# A helical minibinder against a tetratricopeptide-like domain

The binder covered a broad helical surface on a Brassicaceae protein of the tetratricopeptide-like helical domain superfamily. Aliphatic and aromatic side chains lay there among charged and polar ones, facing the second and third helices of the 68-residue binder and the loop between them.

Target sequence: MDMSGEGAAVLQRLEDALAVAEAEYLVKEARDVRLIIAQIHILQKNIDEALKSYEQLTKEDPKDFRPYLCSETTSIFGMIVNHK

Starting binder: PEEFIKELEELAEQAKNPEIRKAIRVIIENVEDIMKSAEGYSNEVIRRAIRDYFPFVKKYIKAVVEAD

Here is the predicted structure of the unmutated complex.
Amino acid sequence: MDMSGEGAAVLQRLEDALAVAEAEYLVKEARDVRLIIAQIHILQKNIDEALKSYEQLTKEDPKDFRPYLCSETTSIFGMIVNHK
Amino acid sequence: PEEFIKELEELAEQAKNPEIRKAIRVIIENVEDIMKSAEGYSNEVIRRAIRDYFPFVKKYIKAVVEAD
């Protein structure tokens, strides 16, 4: 499935949303958007970028397990997508 | 919103590899958490951007299941 063009448009909208959330100090919204952006990177086969984002999110809030769990599953998905 | 999550859970059950199925369920849990949080967001730019993401995650899960 080729989602590269559509994914780029969605990613741009999410990056604009992230900038808004950060400018308005909307911490929870920013973290949610950053998690989503990392998922889009996986869709575009930017696995290393996604893993880096999850690592940063975990460092910033170690009590939030979402990026940690997503990082583990991303490695599995990356191996499967690349192997085929 | 609850119907969308059920659709994703049904897709996850079609995955043959239990590790892939487990990984998809992690994604689904994150999607559900974000959907519920986004209902409370007041900023329209953020809410709309998040809403546009949900169809992409469904397409991604479908692709992973089909490749399995």
């Amino acid at each position: 499935m080729d989602m590269s063009g559509e994914g780029a448009a969605v990613l741009q909208r999410l990056e604009d949303a992230l900038a808004v959330a950060e400018a308005e100090y909307l911490v929870k919204e920013a973290r949610d958007v950053r998690l989503i952006i990392a998922q889009i990177h996986i869709l575009q086969k930017n696995i290393d970028e996604a893993l880096k984002s999850y690592e940063q999110l975990t460092k910033e809030d170690p009590k939030d397990f979402r990026p940690y769990l997503c990082s583990e599953t991303t490695s599995i998905f990356g191996m499967i997508v690349n192997h085929k | 919103p609850e119907e969308f999550i059920k659709e994703l859970e049904e897709l996850a059950e079609q995955a043959k590899n239990p590790e892939i199925r487990k990984a998809i369920r992690v994604i689904i849990e994150n999607v559900e958490d974000i959907m519920k949080s986004a209902e409370g967001y007041s900023n329209e730019v953020i809410r709309r951007a998040i809403r546009d993401y949900f169809p992409f995650v469904k397409k991604y899960i479908k692709a992973v299941v089909e490749a399995d």

All structures and binding effects described here were computed, not measured. A script chose the changes, making each variant from the best binder so far, called the working design.

## Y60->Q, V64->I and A67->S

Compared with the starting binder, the variant with Y60->Q, V64->I and A67->S was predicted to bind about equally well. Glutamine kept the tyrosine's contact with target L43 but lost I42 and F77. Binder position 64 still met target F77, and position 67 still grazed target K84. The changes were not kept.

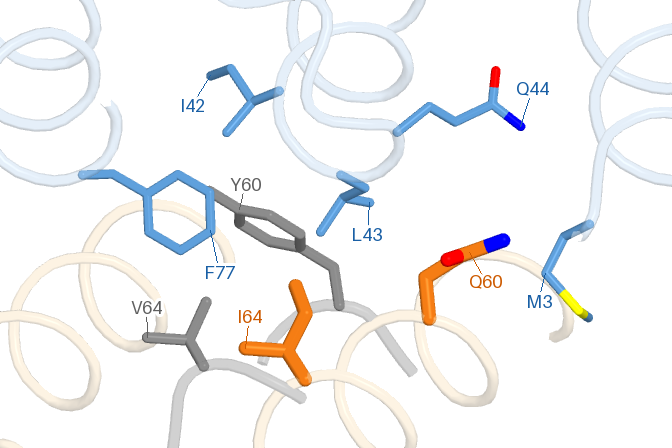
Y60->Q and V64->I near target I42, L43 and F77, with old side chains gray, new ones orange and target residues blue. Each close-up shows one of several predicted models, with close polar atoms joined by dashes; some don't hold up in repeat predictions, and the text doesn't count them.

## K22->R

According to the model, K22->R probably did not alter affinity. Neither side chain engaged the target steadily, and lysine stayed.

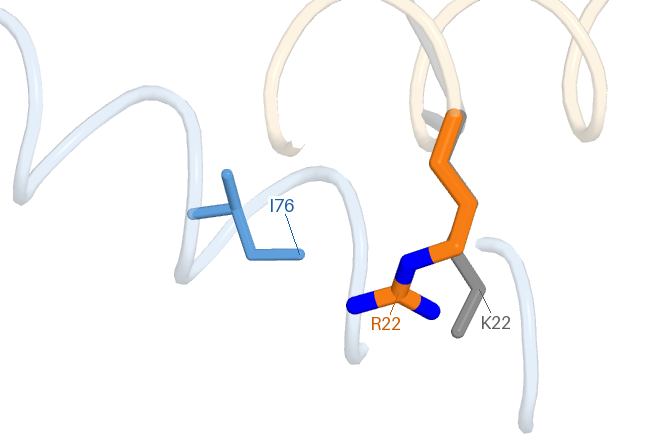
K22->R with target I76.

## I50->D

The change I50->D brought a large decline in predicted binding. Isoleucine had rested against target V33 and I36, whereas the variant could not be placed with confidence and was discarded. Burying a carboxylate among nonpolar side chains was probably too costly.

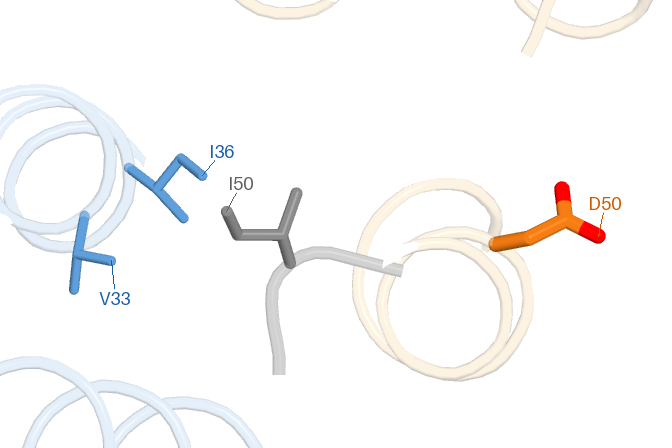
I50->D laid onto the earlier pose, beside target V33 and I36.

## N30->D, A49->P and F56->I

Introducing N30->D, A49->P and F56->I was expected to weaken binding. Binder F56 had covered target E6, G7, V10 and L43, but isoleucine reached only V10. Aspartate merely brushed target R66, against which asparagine had packed. Proline kept alanine's contacts but may have strained the third helix. No single cause was isolated, and all three were dropped.

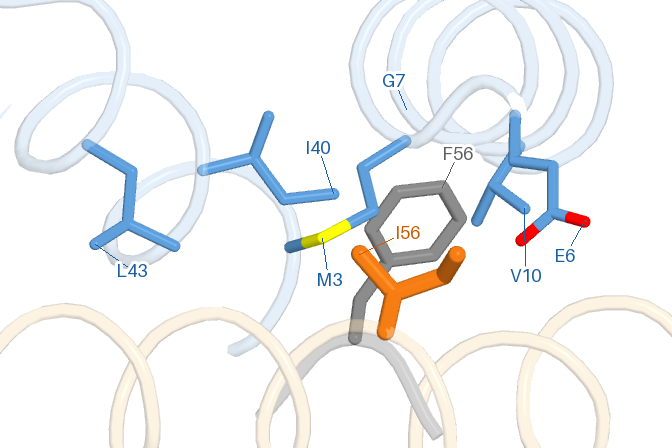
F56->I near target E6, G7, V10 and L43.

## N30->F

Predicted affinity for the N30->F variant went up. On the second helix, asparagine had met only target R66, while phenylalanine also reached L35, I36, Q39 and C70. The ring probably filled a partly nonpolar hollow that the small amide had left open. Binder D33 also lost its close approach to the like-charged target D32, although binder I50 lost target V33. The change was kept.

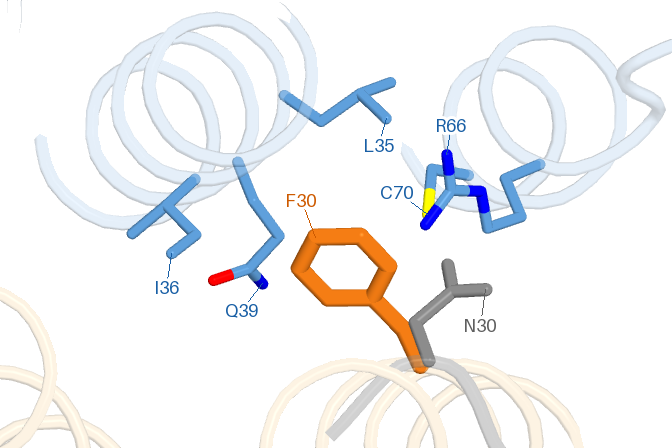
N30->F among target L35, I36, Q39, R66 and C70.

## Y60->F

Against the new working design, Y60->F was predicted to leave binding essentially unchanged. The ring still lay against target L43 and F77 and added M1 and M3, suggesting that the hydroxyl was dispensable. The change was not adopted.

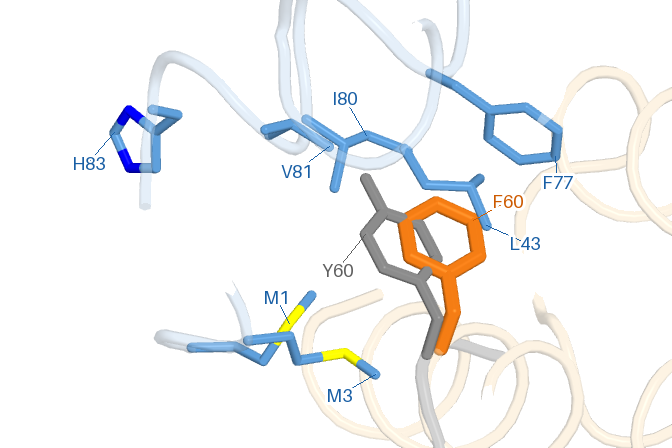
Y60->F near target M1, M3, L43 and F77.

## S37->R

In computed binding, the S37->R variant roughly matched the working design. Serine had only skimmed target K28 and D32. Arginine formed a salt bridge with target D32 but approached target R66, so attraction and repulsion may have cancelled. Serine remained.

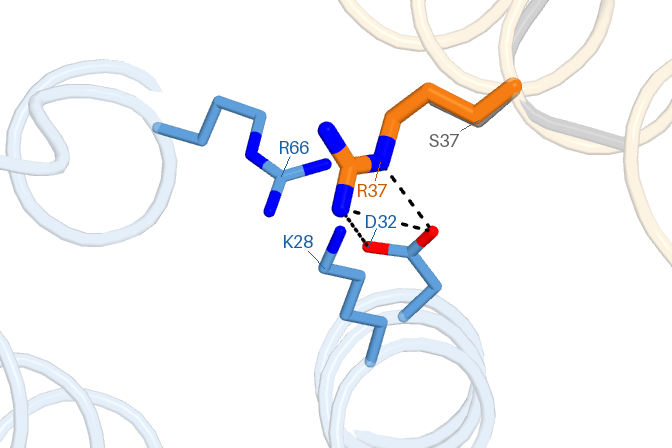
S37->R beside target K28, D32 and R66.

## F56->Y

The model suggested that F56->Y probably left affinity as it was. Tyrosine covered nearly the same patch, retaining target M3, E6, G7, V10 and I40 while losing L43. The variant was set aside.

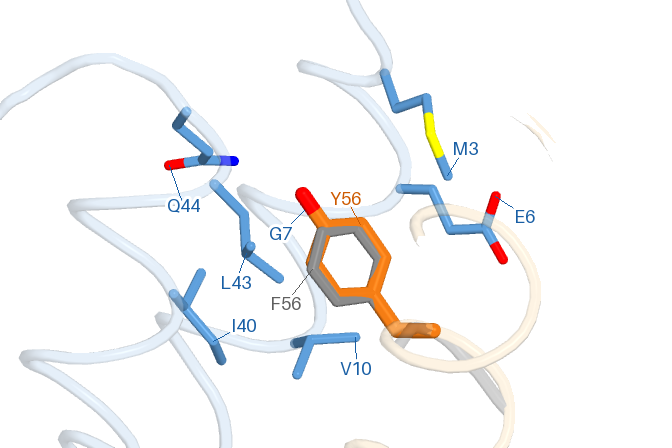
F56->Y near target M3, E6, G7, V10, I40 and L43.

## A23->Y, Y53->I and Y60->V

The changes A23->Y, Y53->I and Y60->V were made together, and the predicted outcome was a decline. Alanine had fitted against target T73, I76 and F77, but the bulky tyrosine met only F77. Isoleucine gained target V10 and L14 while giving up a hydrogen bond to Q39, and valine fell short of target F77. Binder V26, I27 and F30 also lost contacts, perhaps because the second helix was displaced. None was kept.

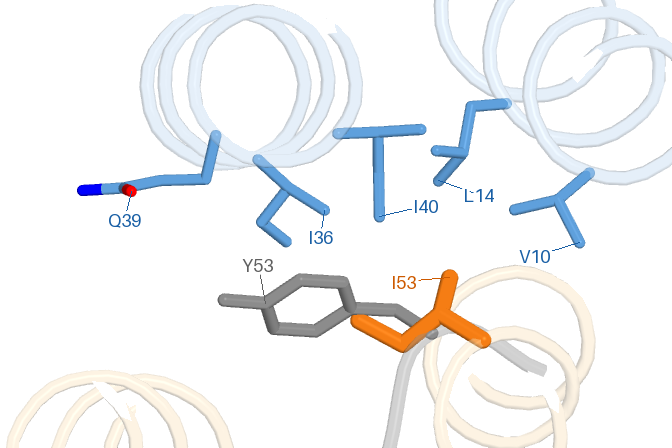
Y53->I among target V10, L14, I36, Q39 and I40.

## I34->L, I46->Y and K59->R

Introducing I34->L, I46->Y and K59->R lowered modelled binding. Leucine preserved packing with target D32 and I36, and arginine preserved the salt bridge to target E6. Tyrosine lost isoleucine's contact with target A21 and hydrogen-bonded to K28 and D32, while binder Y41 lost its hold on target E29 and D32. The new ring may thus have competed with the loop tyrosine. The variant was dropped.

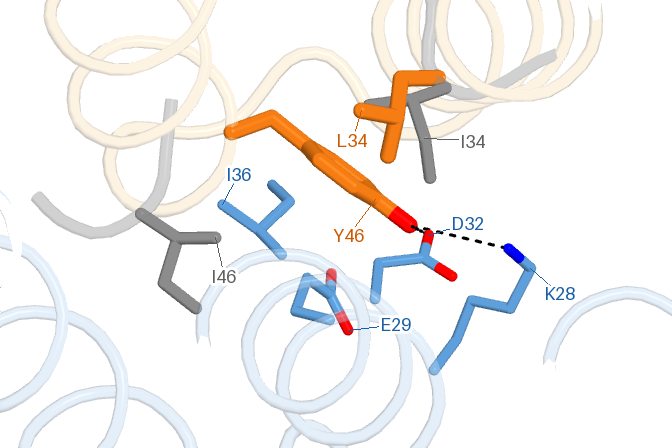
I46->Y and I34->L near target K28, E29, D32 and I36, with the old binder laid onto the new pose.

## S42->E, F56->Y and Y60->F

Predicted affinity rose with S42->E, F56->Y and Y60->F. Both rings kept their partners, binder loop position 42 still had no steady partner, and binder K59 shifted its packing from target M3 to E6. These contacts did not explain the gain. Each aromatic change had been neutral alone, pointing to the glutamate or to the combination. All three were carried forward.

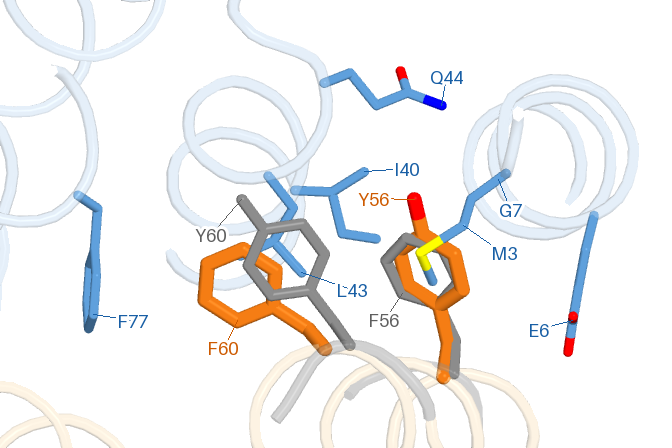
F56->Y and Y60->F near target M3, E6, L43 and F77.

## I27->F, I46->Y and Y53->L

Relative to the working design, I27->F, I46->Y and Y53->L were predicted to give a far poorer binder. Binder position 27 moved from target F77 to I36 and Q39, the new tyrosine exchanged target A21 for V33, and leucine lost target Q39. As in the earlier variant with I46->Y, binder Y41 lost its hydrogen bond to target D32. Binder I20 and V26 lost contacts too, suggesting that the added bulk disturbed the fit. The set was rejected.

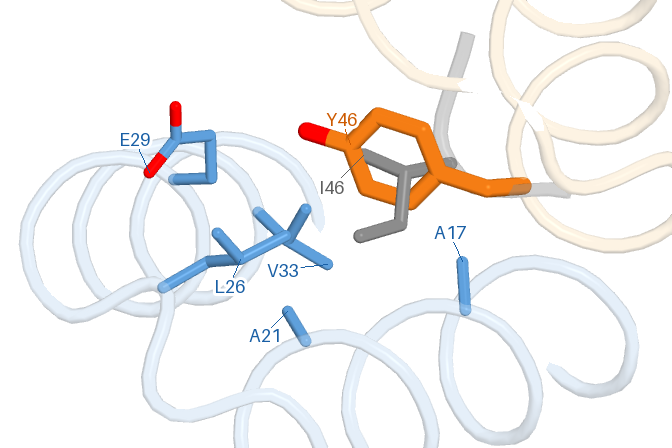
I46->Y among target A17, A21, E29 and V33.

## I27->S, I34->A, D52->Y and F60->L

With I27->S, I34->A, D52->Y and F60->L, computed binding was worse than that of the working design. Serine and leucine both lost target F77, despite respectively gaining a backbone hydrogen bond to Q39 and contact with Q44. Alanine no longer reached target D32, and tyrosine removed the salt bridge to target R13. Any of these losses could have contributed, and the variant was discarded.

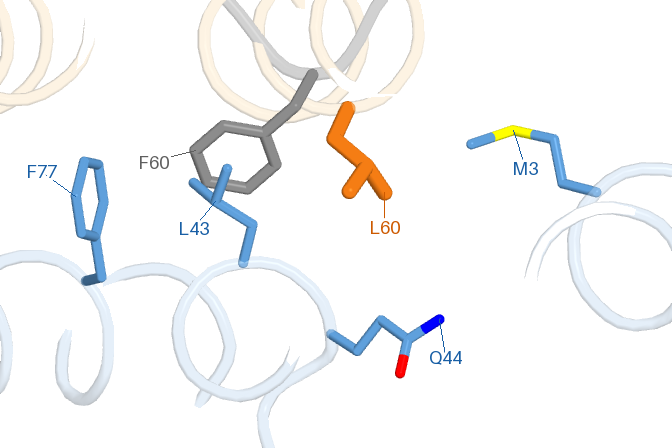
F60->L near target L43, Q44 and F77.

## I50->K

By the model's estimate, I50->K probably lowered affinity sharply. Packing against target V33 and I36 gave way to a complex with no reliable arrangement. Both charges had now failed here, implying that the site needed a nonpolar side chain. Isoleucine stayed.

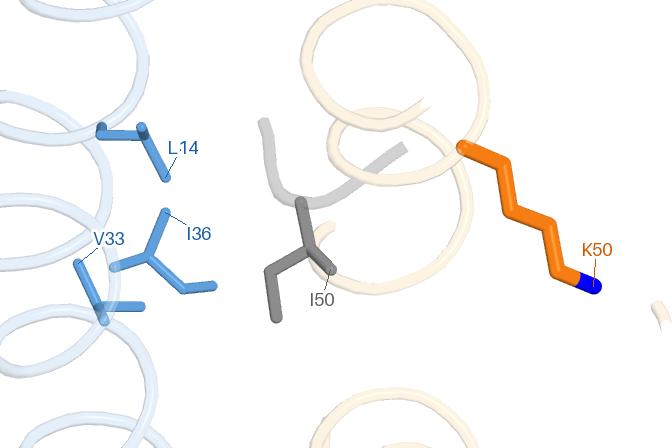
I50->K laid onto the earlier pose, beside target L14, V33 and I36.

## K22->R, S37->R, P55->E and A63->S

The binder received K22->R, S37->R, P55->E and A63->S, and the predicted result was an improvement. Binder R37 again paired with target D32, and now packed against target R66 despite their like charges. Binder R22 grazed target E72, while the glutamate and serine made no lasting contact. Elsewhere, binder E29 gained target L69. Both arginines had been neutral singly in earlier designs, so no one change could be credited. All four were kept.

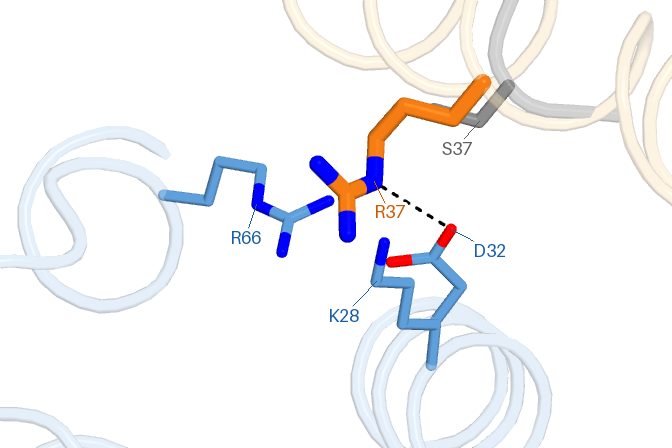
S37->R with target K28, D32 and R66.

## E19->Y, F30->Y, D52->F and Y56->P

Introducing E19->Y, F30->Y, D52->F and Y56->P was expected to reduce binding greatly. Proline surrendered the ring's broad contact with target M3, E6, G7, V10 and L43, and may have distorted the third helix. Binder F52 could not form the salt bridge to target R13, binder Y30 lost target I36, and binder position 19 still only brushed target I76. The changes were dropped.

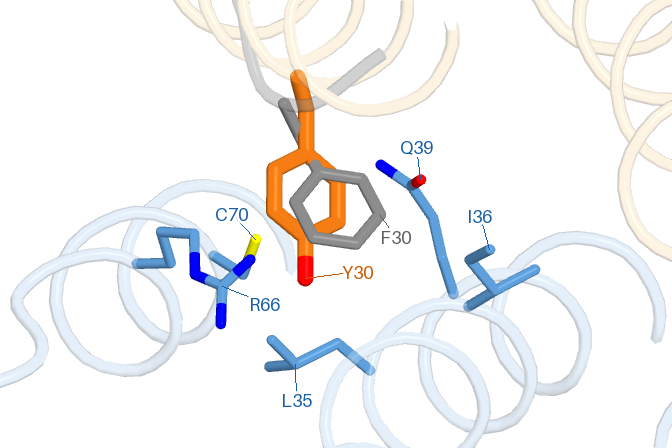
F30->Y among target L35, I36, Q39, R66 and C70.

## E29->I

Predicted affinity for the E29->I variant increased. Both side chains reached from the second helix to target L69, so no new partner explained the gain, and binder A49 even lost target R13. A branched hydrocarbon probably suited the leucine better than a carboxylate had. The change was kept.

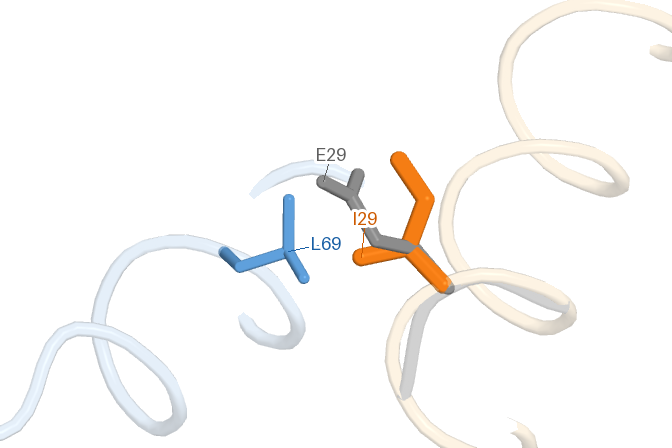
E29->I beside target L69.

## What the target asked of a binder

The E29->I variant was the best overall, with predicted binding far better than at the start. It carried K22->R, E29->I, N30->F, S37->R, S42->E, P55->E, F56->Y, Y60->F and A63->S.

Final binder: PEEFIKELEELAEQAKNPEIRRAIRVIIIFVEDIMKRAEGYENEVIRRAIRDYFEYVKKFIKSVVEAD

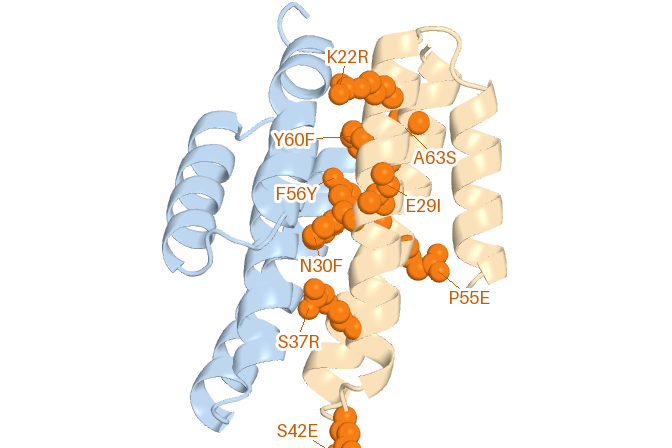
The final complex, with the target pale blue, the binder pale orange and changed side chains as orange spheres.

The predictions favored a nonpolar center. The clearest evidence, from single changes, supported binder F30 in the hollow between target L35, I36, Q39, R66 and C70, binder I50 against target I36, and binder I29 against target L69. Either phenylalanine or tyrosine served at binder position 56, over target G7 and V10, and at binder position 60, against target L43 and F77.

Grouped changes gave weaker support for keeping the binder's small A23, aliphatic I27, I34 and I46, and aromatic Y53. Around this center, the favored design linked binder Y41, D52 and K59 to target D32, R13 and E6, respectively, through a hydrogen bond and two salt bridges.

Above all, the predictions argued against charge at binder position 50. Less directly, they disfavored proline at binder positions 49 and 56, tyrosine at 46, and changes that gave up contact with target F77 at several positions at once.